# Sequence Changes in a Two-Helix Face Binding a Four-Helix Bundle Protein

The surface covered by the binder lies mainly along the first helix of the target, a four helix bundle protein from *Algoriphagus*. Greasy side chains run along part of it, polar and charged ones flank them, and a later helix adds further charge at the edge. The binder is a minibinder of 63 residues that meets this surface with two of its helices. Structures and verdicts on binding alike were computed, not measured, so whether any of these designs binds is unknown.

Target sequence: MKEQLKLRCKVFALSVIEMTEGLARKNATFPICNQIIRSSTSIGANYRAALRARSKAEFLSKLGIVEEEADETLYWLELIKDSGLGEASVIDPIWKECNELLSIFIATIKTSKENQKSSRNPINKSNT

Starting binder sequence: SERRRNAVKRMIKLYRALADAIKEDIEELENAPDDEDNREAIKVLRKSLKRVKEKIASLEKAL

The predicted pose of the binder on its target:
């Protein structure tokens, strides 16, 4: 799961980089490209950092950054499509993949927080 | 263009590596104890593998 997700984040970032090569060249293109390239590549970079975390708190902190960068990337994709800089047929599949990644990270954070705060195992709960 | 074709070929290689990683995860779960959580994870991974294979086919048509 962890090795698969690392690779999936890398493939996603590369698909964004490739997409920016085909955008309409207008005044807004370069600022938006700079932002989306930064945010989309940060997803995988911070996920790898989370996997190297030395504590659960550091892990959750790094995953929080991943979630923020994925959500920001969704926003840039929406702007690229709605401004006409990119074609919907190109943008929509990328948006969908980013949204799936975001959903995975949200679920991972939720599960990790539940385990961290409660340390809940139904058996252990009977002692406390 | 040749540059575009090379970029598509590189993406195909990466998607194939992703498919292999998904297959390895499925195999690990199939070798683990059989329970509902593992069966559900396998179902999800098989759906992901199907989408990745479809993406590869789509990219190959674009060459």
């Amino acid at each position: 799961m962890k090795e698969q997700l690392k690779l999936r984040c890398k493939v996603f970032a590369l698909s964004v980089i490739e997409m920016t090569e085909g955008l309409a060249r207008k005044n807004a293109t370069f600022p938006i490209c700079n932002q989306i390239i930064r945010s989309s590549t940060s997803i995988g970079a911070n996920y790898r950092a989370a996997l190297r975390a030395r504590s659960k708190a550091e892990f959750l902190s790094k995953l929080g950054i991943v979630e923020e960068e994925a959500d920001e990337t969704l926003y840039w994709l929406e702007l690229i499509k709605d401004s006409g800089l990119g074609e919907a047929s190109v943008i929509d599949p990328i948006w969908k993949e980013c949204n799936e990644l975001l959903s995975i990270f949200i679920a991972t954070i939720k599960t990790s927080k539940e385990n961290q705060k409660s340390s809940r195992n139904p058996i252990n709960k009977s002692n406390t | 263009s040749e540059r575009r074709r090379n970029a598509v070929k590189r993406m195909i290689k990466l998607y194939r590596a992703l498919a292999d990683a998904i297959k390895e995860d499925i195999e690990e779960l199939e070798n683990a104890p059989d329970d509902e959580d593992n069966r559900e994870a396998i179902k999800v991974l098989r759906k992901s593998l199907k989408r990745v294979k479809e993406k590869i086919a789509s990219l190959e048509k674009a060459l």

On the target, the surface comprised Met1, Glu3, Gln4, Leu7, Arg8, Val11 and Leu14, together with Lys96, Glu97 and Glu100. In the starting model, the binder's helix 1 set Tyr15 against target Val11, Leu18 against Leu7 and Arg8, and Ala21 and Ile22 against Gln4. Binder Asp25 hydrogen-bonded to Gln4 and to the backbone of Met1. From helix 2, Leu45 met Met1, and Arg51 formed a salt bridge with Glu100 while lying close to the like-charged Arg8. This design was the first reference; a mutation was carried forward only when it was predicted to improve on the reference of its round.

## 1. Tyrosine in place of Met11

Met11, on helix 1 of the binder, made only slight contact with target Val11, Leu14 and Ser15. When introduced into this binder, tyrosine was predicted to impair binding to the target, and the reference was kept. The model offered no reliable placement for Tyr11, so its contacts could not be read. A rigid ring may simply have suited this spot less well than a flexible chain.

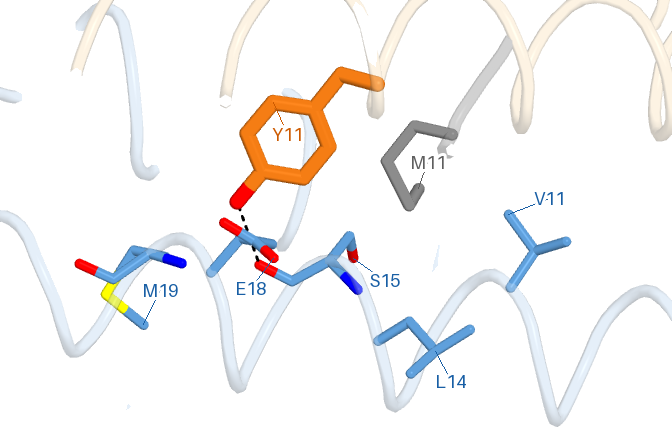
Tyrosine (orange) in place of binder Met11 (gray), with target residues Val11, Leu14, Ser15, Glu18 and Met19 in blue. Here and below, any dashes link polar atoms that lie close in one sampled model; the description keeps to bonds found in a majority of the models.

## 2. Glutamate in place of Leu14

Binder Leu14, also on helix 1, lightly touched target Leu7, Val11 and Leu14. Adding glutamate here was expected to make binding weaker, so Leu14 stayed. No dependable contacts emerged for the new side chain. The likely reason is that a negative charge was poorly matched to these nonpolar neighbors.

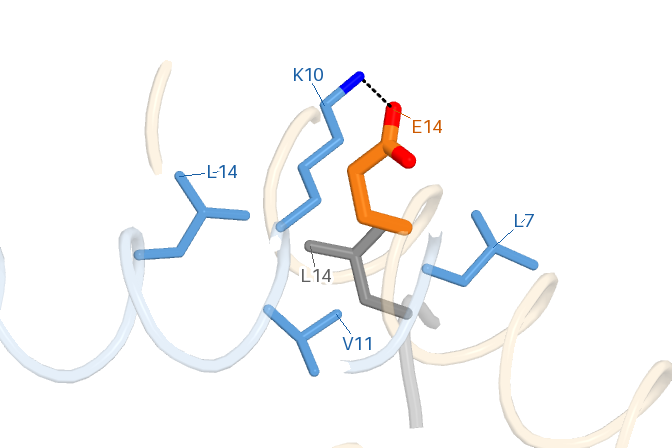
Glutamate in place of binder Leu14, with target residues Leu7, Lys10, Val11 and Leu14.

## 3. Methionine in place of Tyr15

Tyr15 on helix 1 rested against target Val11. The predicted consequence of methionine at this position was weakened binding, and the reference did not change. The position of Met15 at the interface was too uncertain to interpret. Methionine is nonpolar, as Val11 is, so the loss may reflect the missing aromatic ring.

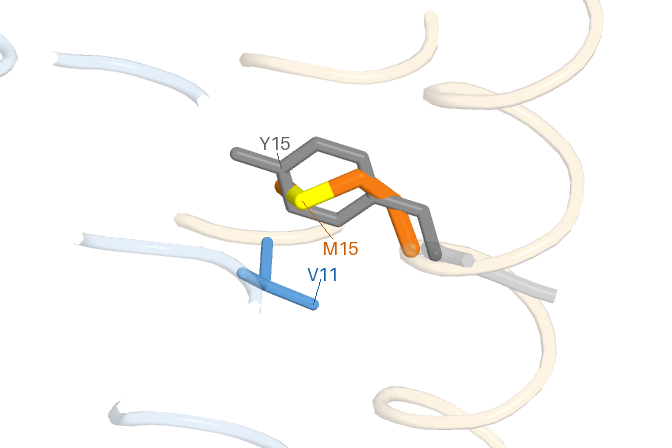
Methionine in place of binder Tyr15, with target residue Val11.

## 4. Aspartate in place of Ala21

Ala21, farther along helix 1, sat against target Gln4. The aspartate variant was predicted to bind the target worse, and alanine was retained. The modelled interface was not settled enough to show what Asp21 touched. A plausible cause is the charge itself, introduced where a small nonpolar side chain had been.

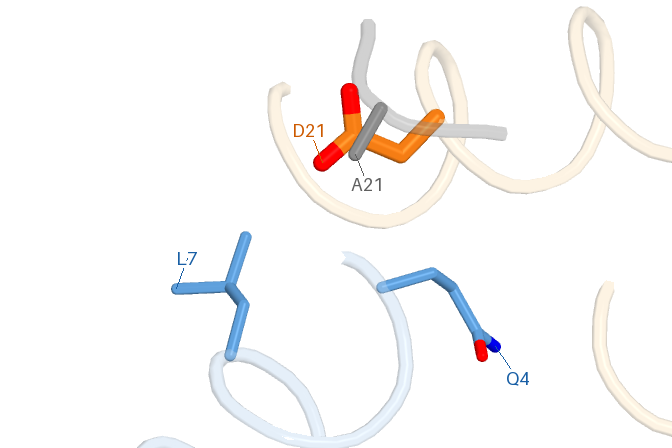
Aspartate in place of binder Ala21, with target residues Gln4 and Leu7.

## 5. Tryptophan in place of Tyr15

This round returned to Tyr15 and its contact with target Val11. In the tryptophan variant, recognition of the target was predicted to be poorer, and Tyr15 remained in the reference. Again, no contact could be assigned with confidence. Tryptophan kept an aromatic character but is larger than tyrosine, so excess bulk is a possible explanation.

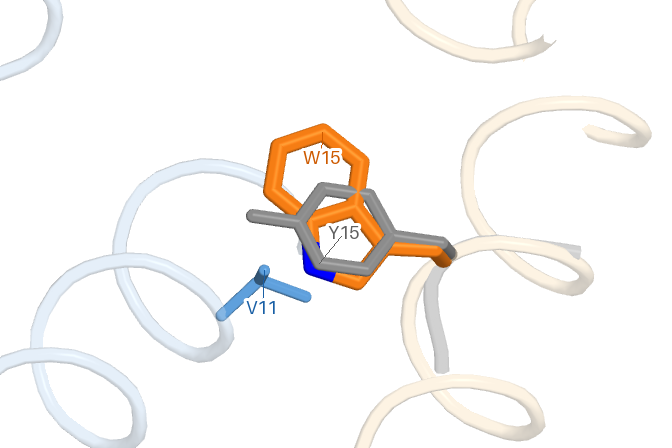
Tryptophan in place of binder Tyr15, laid onto the earlier design's pose, with target residue Val11.

## 6. Tyrosine in place of Ser48

Ser48, on helix 2 of the binder, had no steady contact with the target. When introduced into this binder, tyrosine was predicted to improve binding greatly, and the mutation was carried forward into a new reference. Tyr48 lay against target Arg8 and hydrogen-bonded to it, while binder Leu14 gained a contact with target Lys10. Tyrosine probably suited Arg8 because it combines a broad aromatic ring with a polar hydroxyl group.

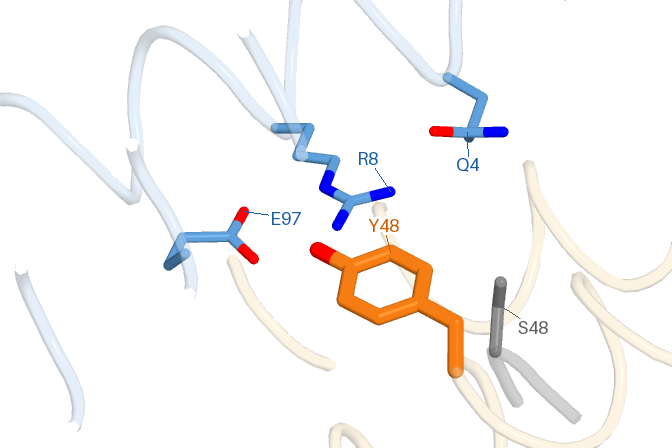
Tyrosine in place of binder Ser48, with target residues Gln4, Arg8 and Glu97.

## 7. Glutamine in place of Leu14

With Tyr48 in place, binder Leu14 was in contact with target Lys10. Adding glutamine at position 14 was expected to make binding much weaker, and the reference was kept. The binder shifted in the model: Gln14 now met target Leu14, and the hydrogen bond from binder Asp25 to target Gln4 disappeared. Exchanging a nonpolar side chain for a polar one probably disfavored the original arrangement.

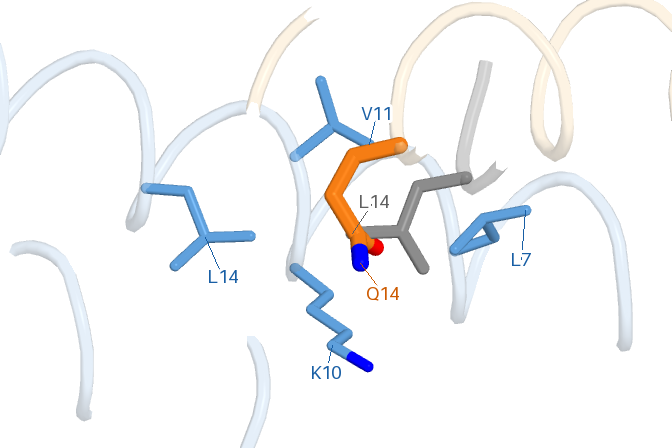
Glutamine in place of binder Leu14, with target residues Leu7, Lys10, Val11 and Leu14.

## 8. Valine in place of Leu14

The same leucine, still touching target Lys10, was next replaced by a smaller nonpolar residue. The predicted consequence of valine was strongly weakened binding, so Leu14 was retained. The model gave no firm account of Val14's surroundings. Since valine is also nonpolar, its smaller size is the likelier problem.

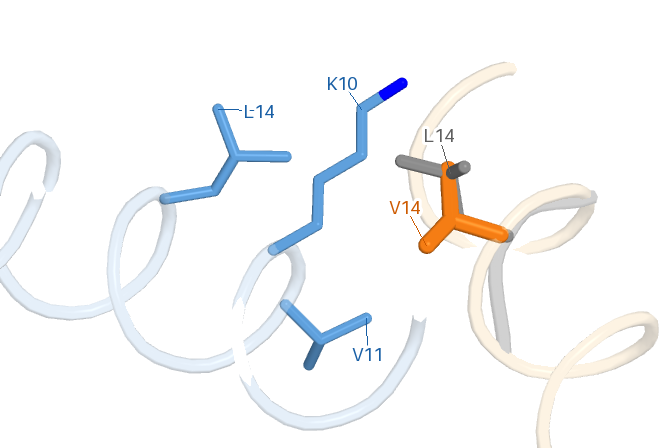
Valine in place of binder Leu14, laid onto the earlier design's pose, with target residues Lys10, Val11 and Leu14.

## 9. Arginine in place of Asp25

Asp25, on helix 1, hydrogen-bonded to target Gln4 and to the backbone of Met1, and also lay against Met1. The arginine variant was predicted to bind the target far worse, and Asp25 stayed. Arg25 held no steady contact, the binder shifted, and the contacts of binder Leu14 with Lys10 and Ile22 with Gln4 were lost. Reversing the charge probably removed the character on which the aspartate contacts depended.

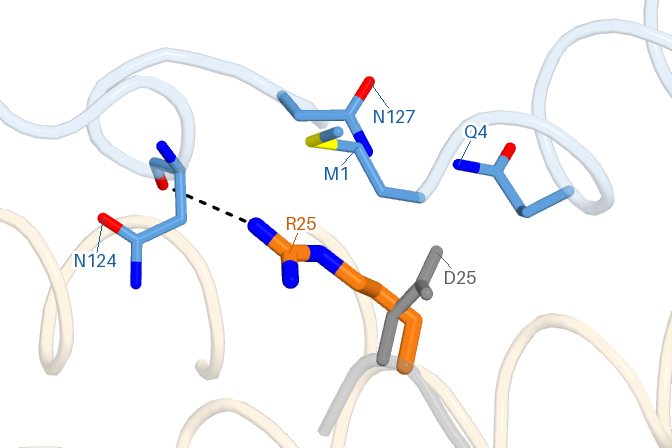
Arginine in place of binder Asp25, with target residues Met1, Gln4, Asn124 and Asn127.

## 10. Phenylalanine in place of Met11

In the Tyr48 reference, binder Met11 lay against target Leu14. In the phenylalanine variant, recognition of the target was predicted to be poorer, and methionine was kept. Phe11 nevertheless still met Leu14, so the contacts do not explain the result. As with tyrosine earlier, a stiff ring may have been less accommodating than methionine.

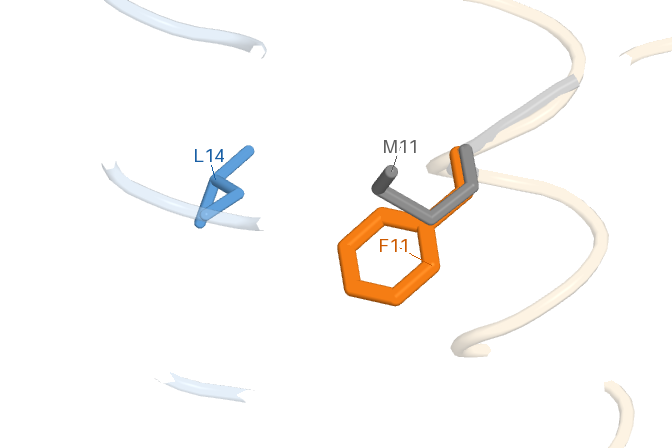
Phenylalanine in place of binder Met11, with target residue Leu14.

## 11. Leucine in place of Ala21

Ala21 still touched only target Gln4. When introduced into this binder, leucine was predicted to improve binding, and it joined Tyr48 in the new reference. Leu21 reached Glu3, Gln4 and Leu7 on the target, although binder Leu14 lost its contact with Lys10. The larger nonpolar side chain probably helped by covering more of the surface.

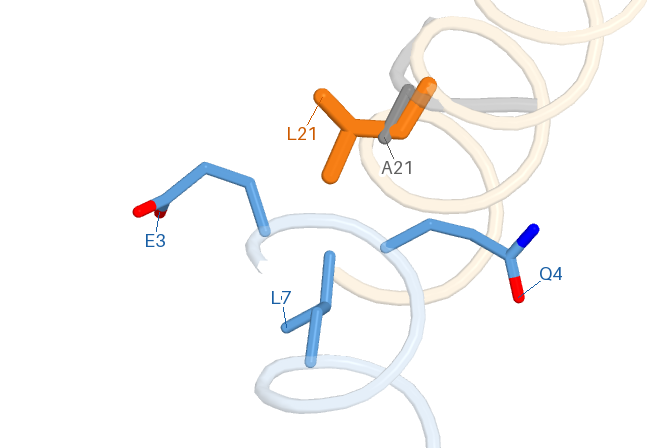
Leucine in place of binder Ala21, with target residues Glu3, Gln4 and Leu7.

## 12. Threonine in place of Ile22

Ile22, beside Leu21 on helix 1, lay against target Gln4. Adding threonine was expected to make binding weaker, and isoleucine was retained. Thr22 did form a hydrogen bond with Gln4, and binder Leu18 gained a contact there. However, the hydrogen bonds of Asp25 with Gln4 and Tyr48 with Arg8 were lost, as was the close approach of Arg51 to the like-charged Lys96. The new polar contact probably did not repay the lost ones.

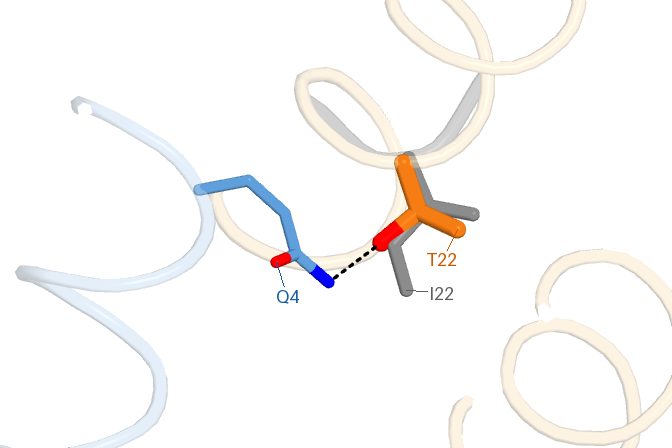
Threonine in place of binder Ile22, with target residue Gln4.

## 13. Glutamate in place of Asp37

Asp37, on helix 2, had no steady contact with the target. The predicted consequence of glutamate was preserved binding, and the reference was left unchanged. Glu37 made no steady contact either. The mutation kept the negative charge and altered only the side chain's length, which fits the small effect.

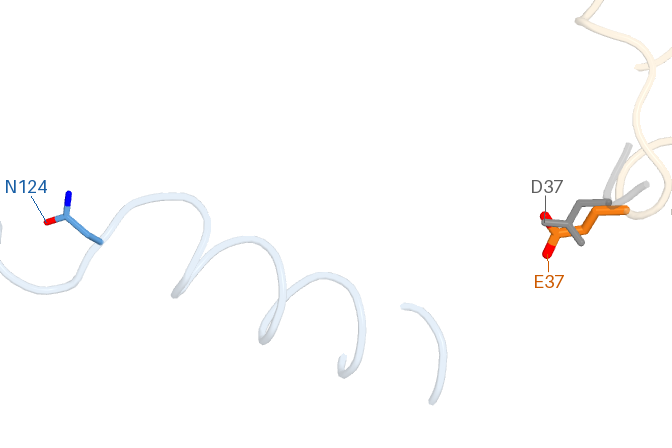
Glutamate in place of binder Asp37, with target residue Asn124.

## 14. Lysine in place of Tyr15

Tyr15 continued to lie against target Val11. The lysine variant was predicted to bind the target far worse, and Tyr15 was kept. Lys15 could not be placed reliably. A positively charged, nonaromatic side chain was probably a poor partner for nonpolar Val11.

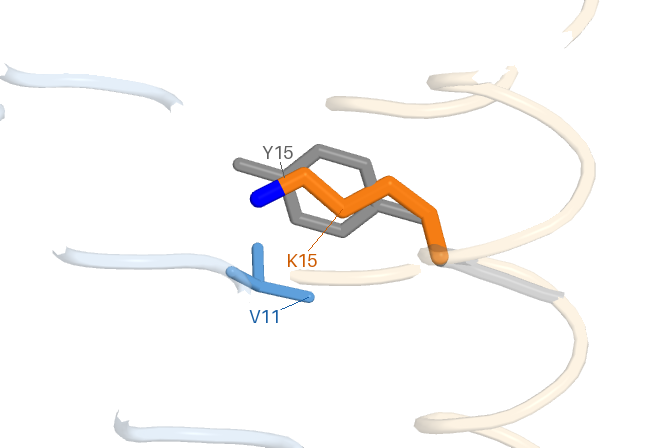
Lysine in place of binder Tyr15, laid onto the earlier design's pose, with target residue Val11.

## 15. Histidine in place of Tyr15

The same contact between Tyr15 and target Val11 was tested with a smaller aromatic residue. In the histidine variant, recognition of the target was predicted to be intact, about equal to the reference, which still kept tyrosine. His15 also met Val11. Retaining an aromatic ring without added bulk may explain the tolerance.

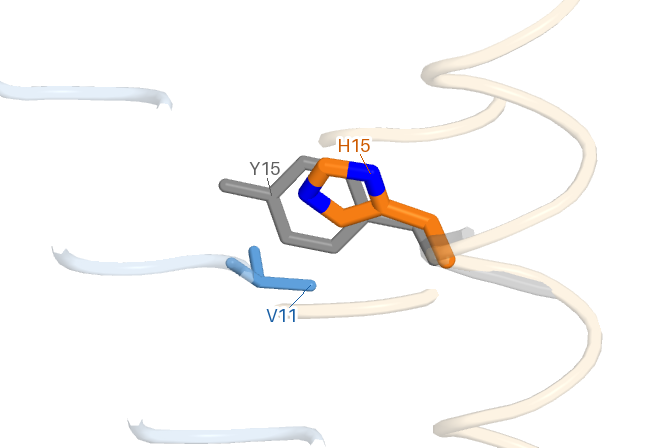
Histidine in place of binder Tyr15, with target residue Val11.

## 16. Tyrosine in place of Leu45

Leu45, on helix 2, rested against target Met1. When introduced into this binder, tyrosine was predicted to impair binding, and leucine stayed. Tyr45 kept the contact with Met1, so the listed contacts leave the loss unexplained. The larger, more polar side chain may have fitted less comfortably.

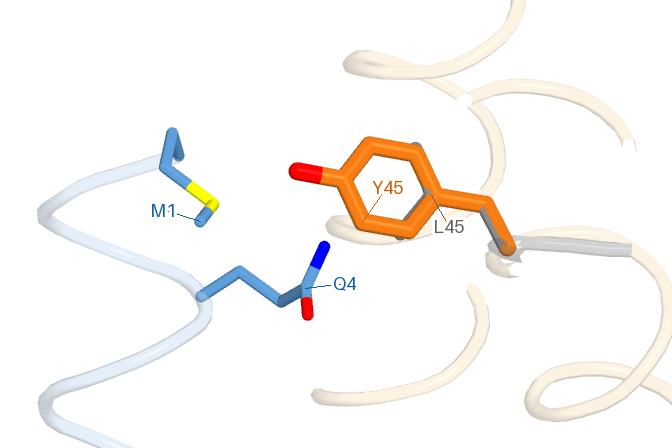
Tyrosine in place of binder Leu45, with target residues Met1 and Gln4.

## 17. Valine in place of Ala17

Ala17, on helix 1, only grazed target Leu7. Adding valine was expected to make binding weaker, and the reference was kept. Val17 made a fuller contact with Leu7, which does not account for the loss. Its extra bulk may have carried a cost that the contacts do not show.

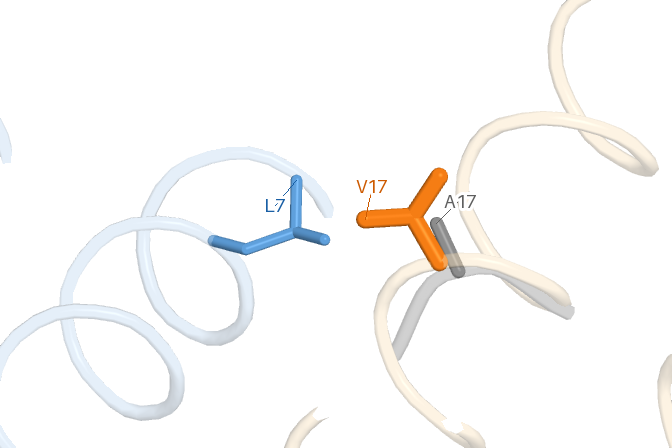
Valine in place of binder Ala17, with target residue Leu7.

## 18. Glutamine in place of Tyr48

Tyr48 lay against target Arg8 and hydrogen-bonded to it. The predicted consequence of glutamine was strongly weakened binding, so Tyr48 was retained. No trustworthy contacts could be described for Gln48. Glutamine is polar but lacks an aromatic ring, which suggests that polarity alone was not enough beside Arg8.

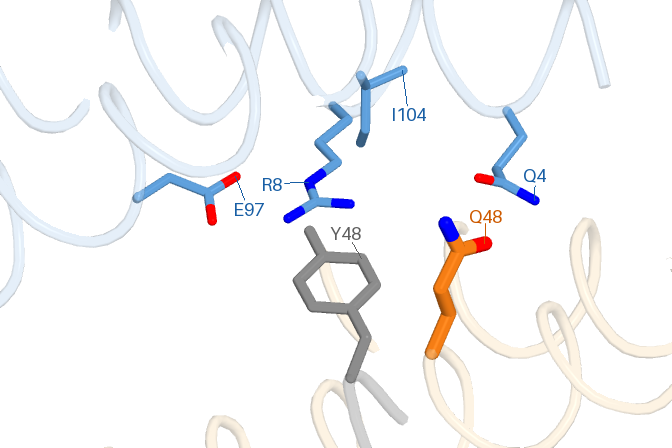
Glutamine in place of binder Tyr48, with target residues Gln4, Arg8, Glu97 and Ile104.

## The resulting design

The best design by prediction carried two mutations, tyrosine in place of Ser48 and leucine in place of Ala21, and was predicted to bind far better than the starting binder.

Final binder sequence: SERRRNAVKRMIKLYRALADLIKEDIEELENAPDDEDNREAIKVLRKYLKRVKEKIASLEKAL

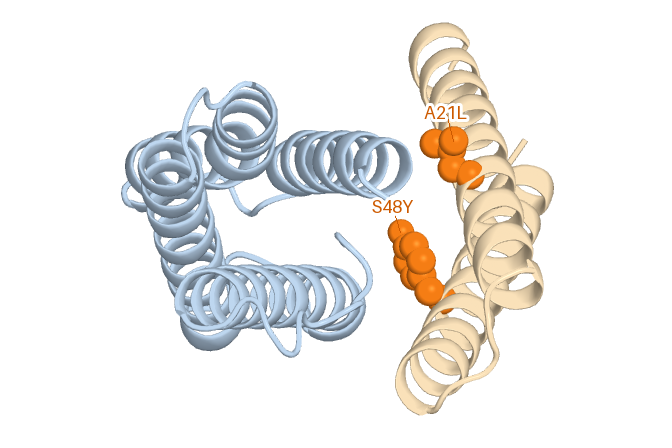
The whole final complex, with the target in pale blue, the binder in pale orange, and the side chains that differ from the start as orange spheres.

## What this target wants from a binder

The predictions favor a nonpolar helix 1 along the target's first helix, with polar groups at selected points. Position 21 favored leucine, which spans Glu3, Gln4 and Leu7; alanine ranked lower, and aspartate fell below alanine in the starting design. Position 14 favored leucine over charged, polar and smaller nonpolar replacements. Position 15, facing Val11, favored a moderately sized aromatic residue: tyrosine and histidine were rated about equally, whereas methionine, tryptophan and lysine fell behind.

At position 48, tyrosine was strongly favored beside Arg8 over both serine and glutamine. Position 25 favored aspartate, with its hydrogen bonds to Gln4 and the backbone of Met1; arginine is best avoided there. Isoleucine was preferred to threonine at position 22.

More contact did not always mean a better prediction. Methionine at 11, alanine at 17 and leucine at 45 each outranked bulkier replacements, for reasons the contacts leave open. Position 37, away from steady contact, accepted glutamate in place of aspartate. Leu18, Leu29 and Arg51 also touched the target in the final model, but they were never varied, so their importance remains untested.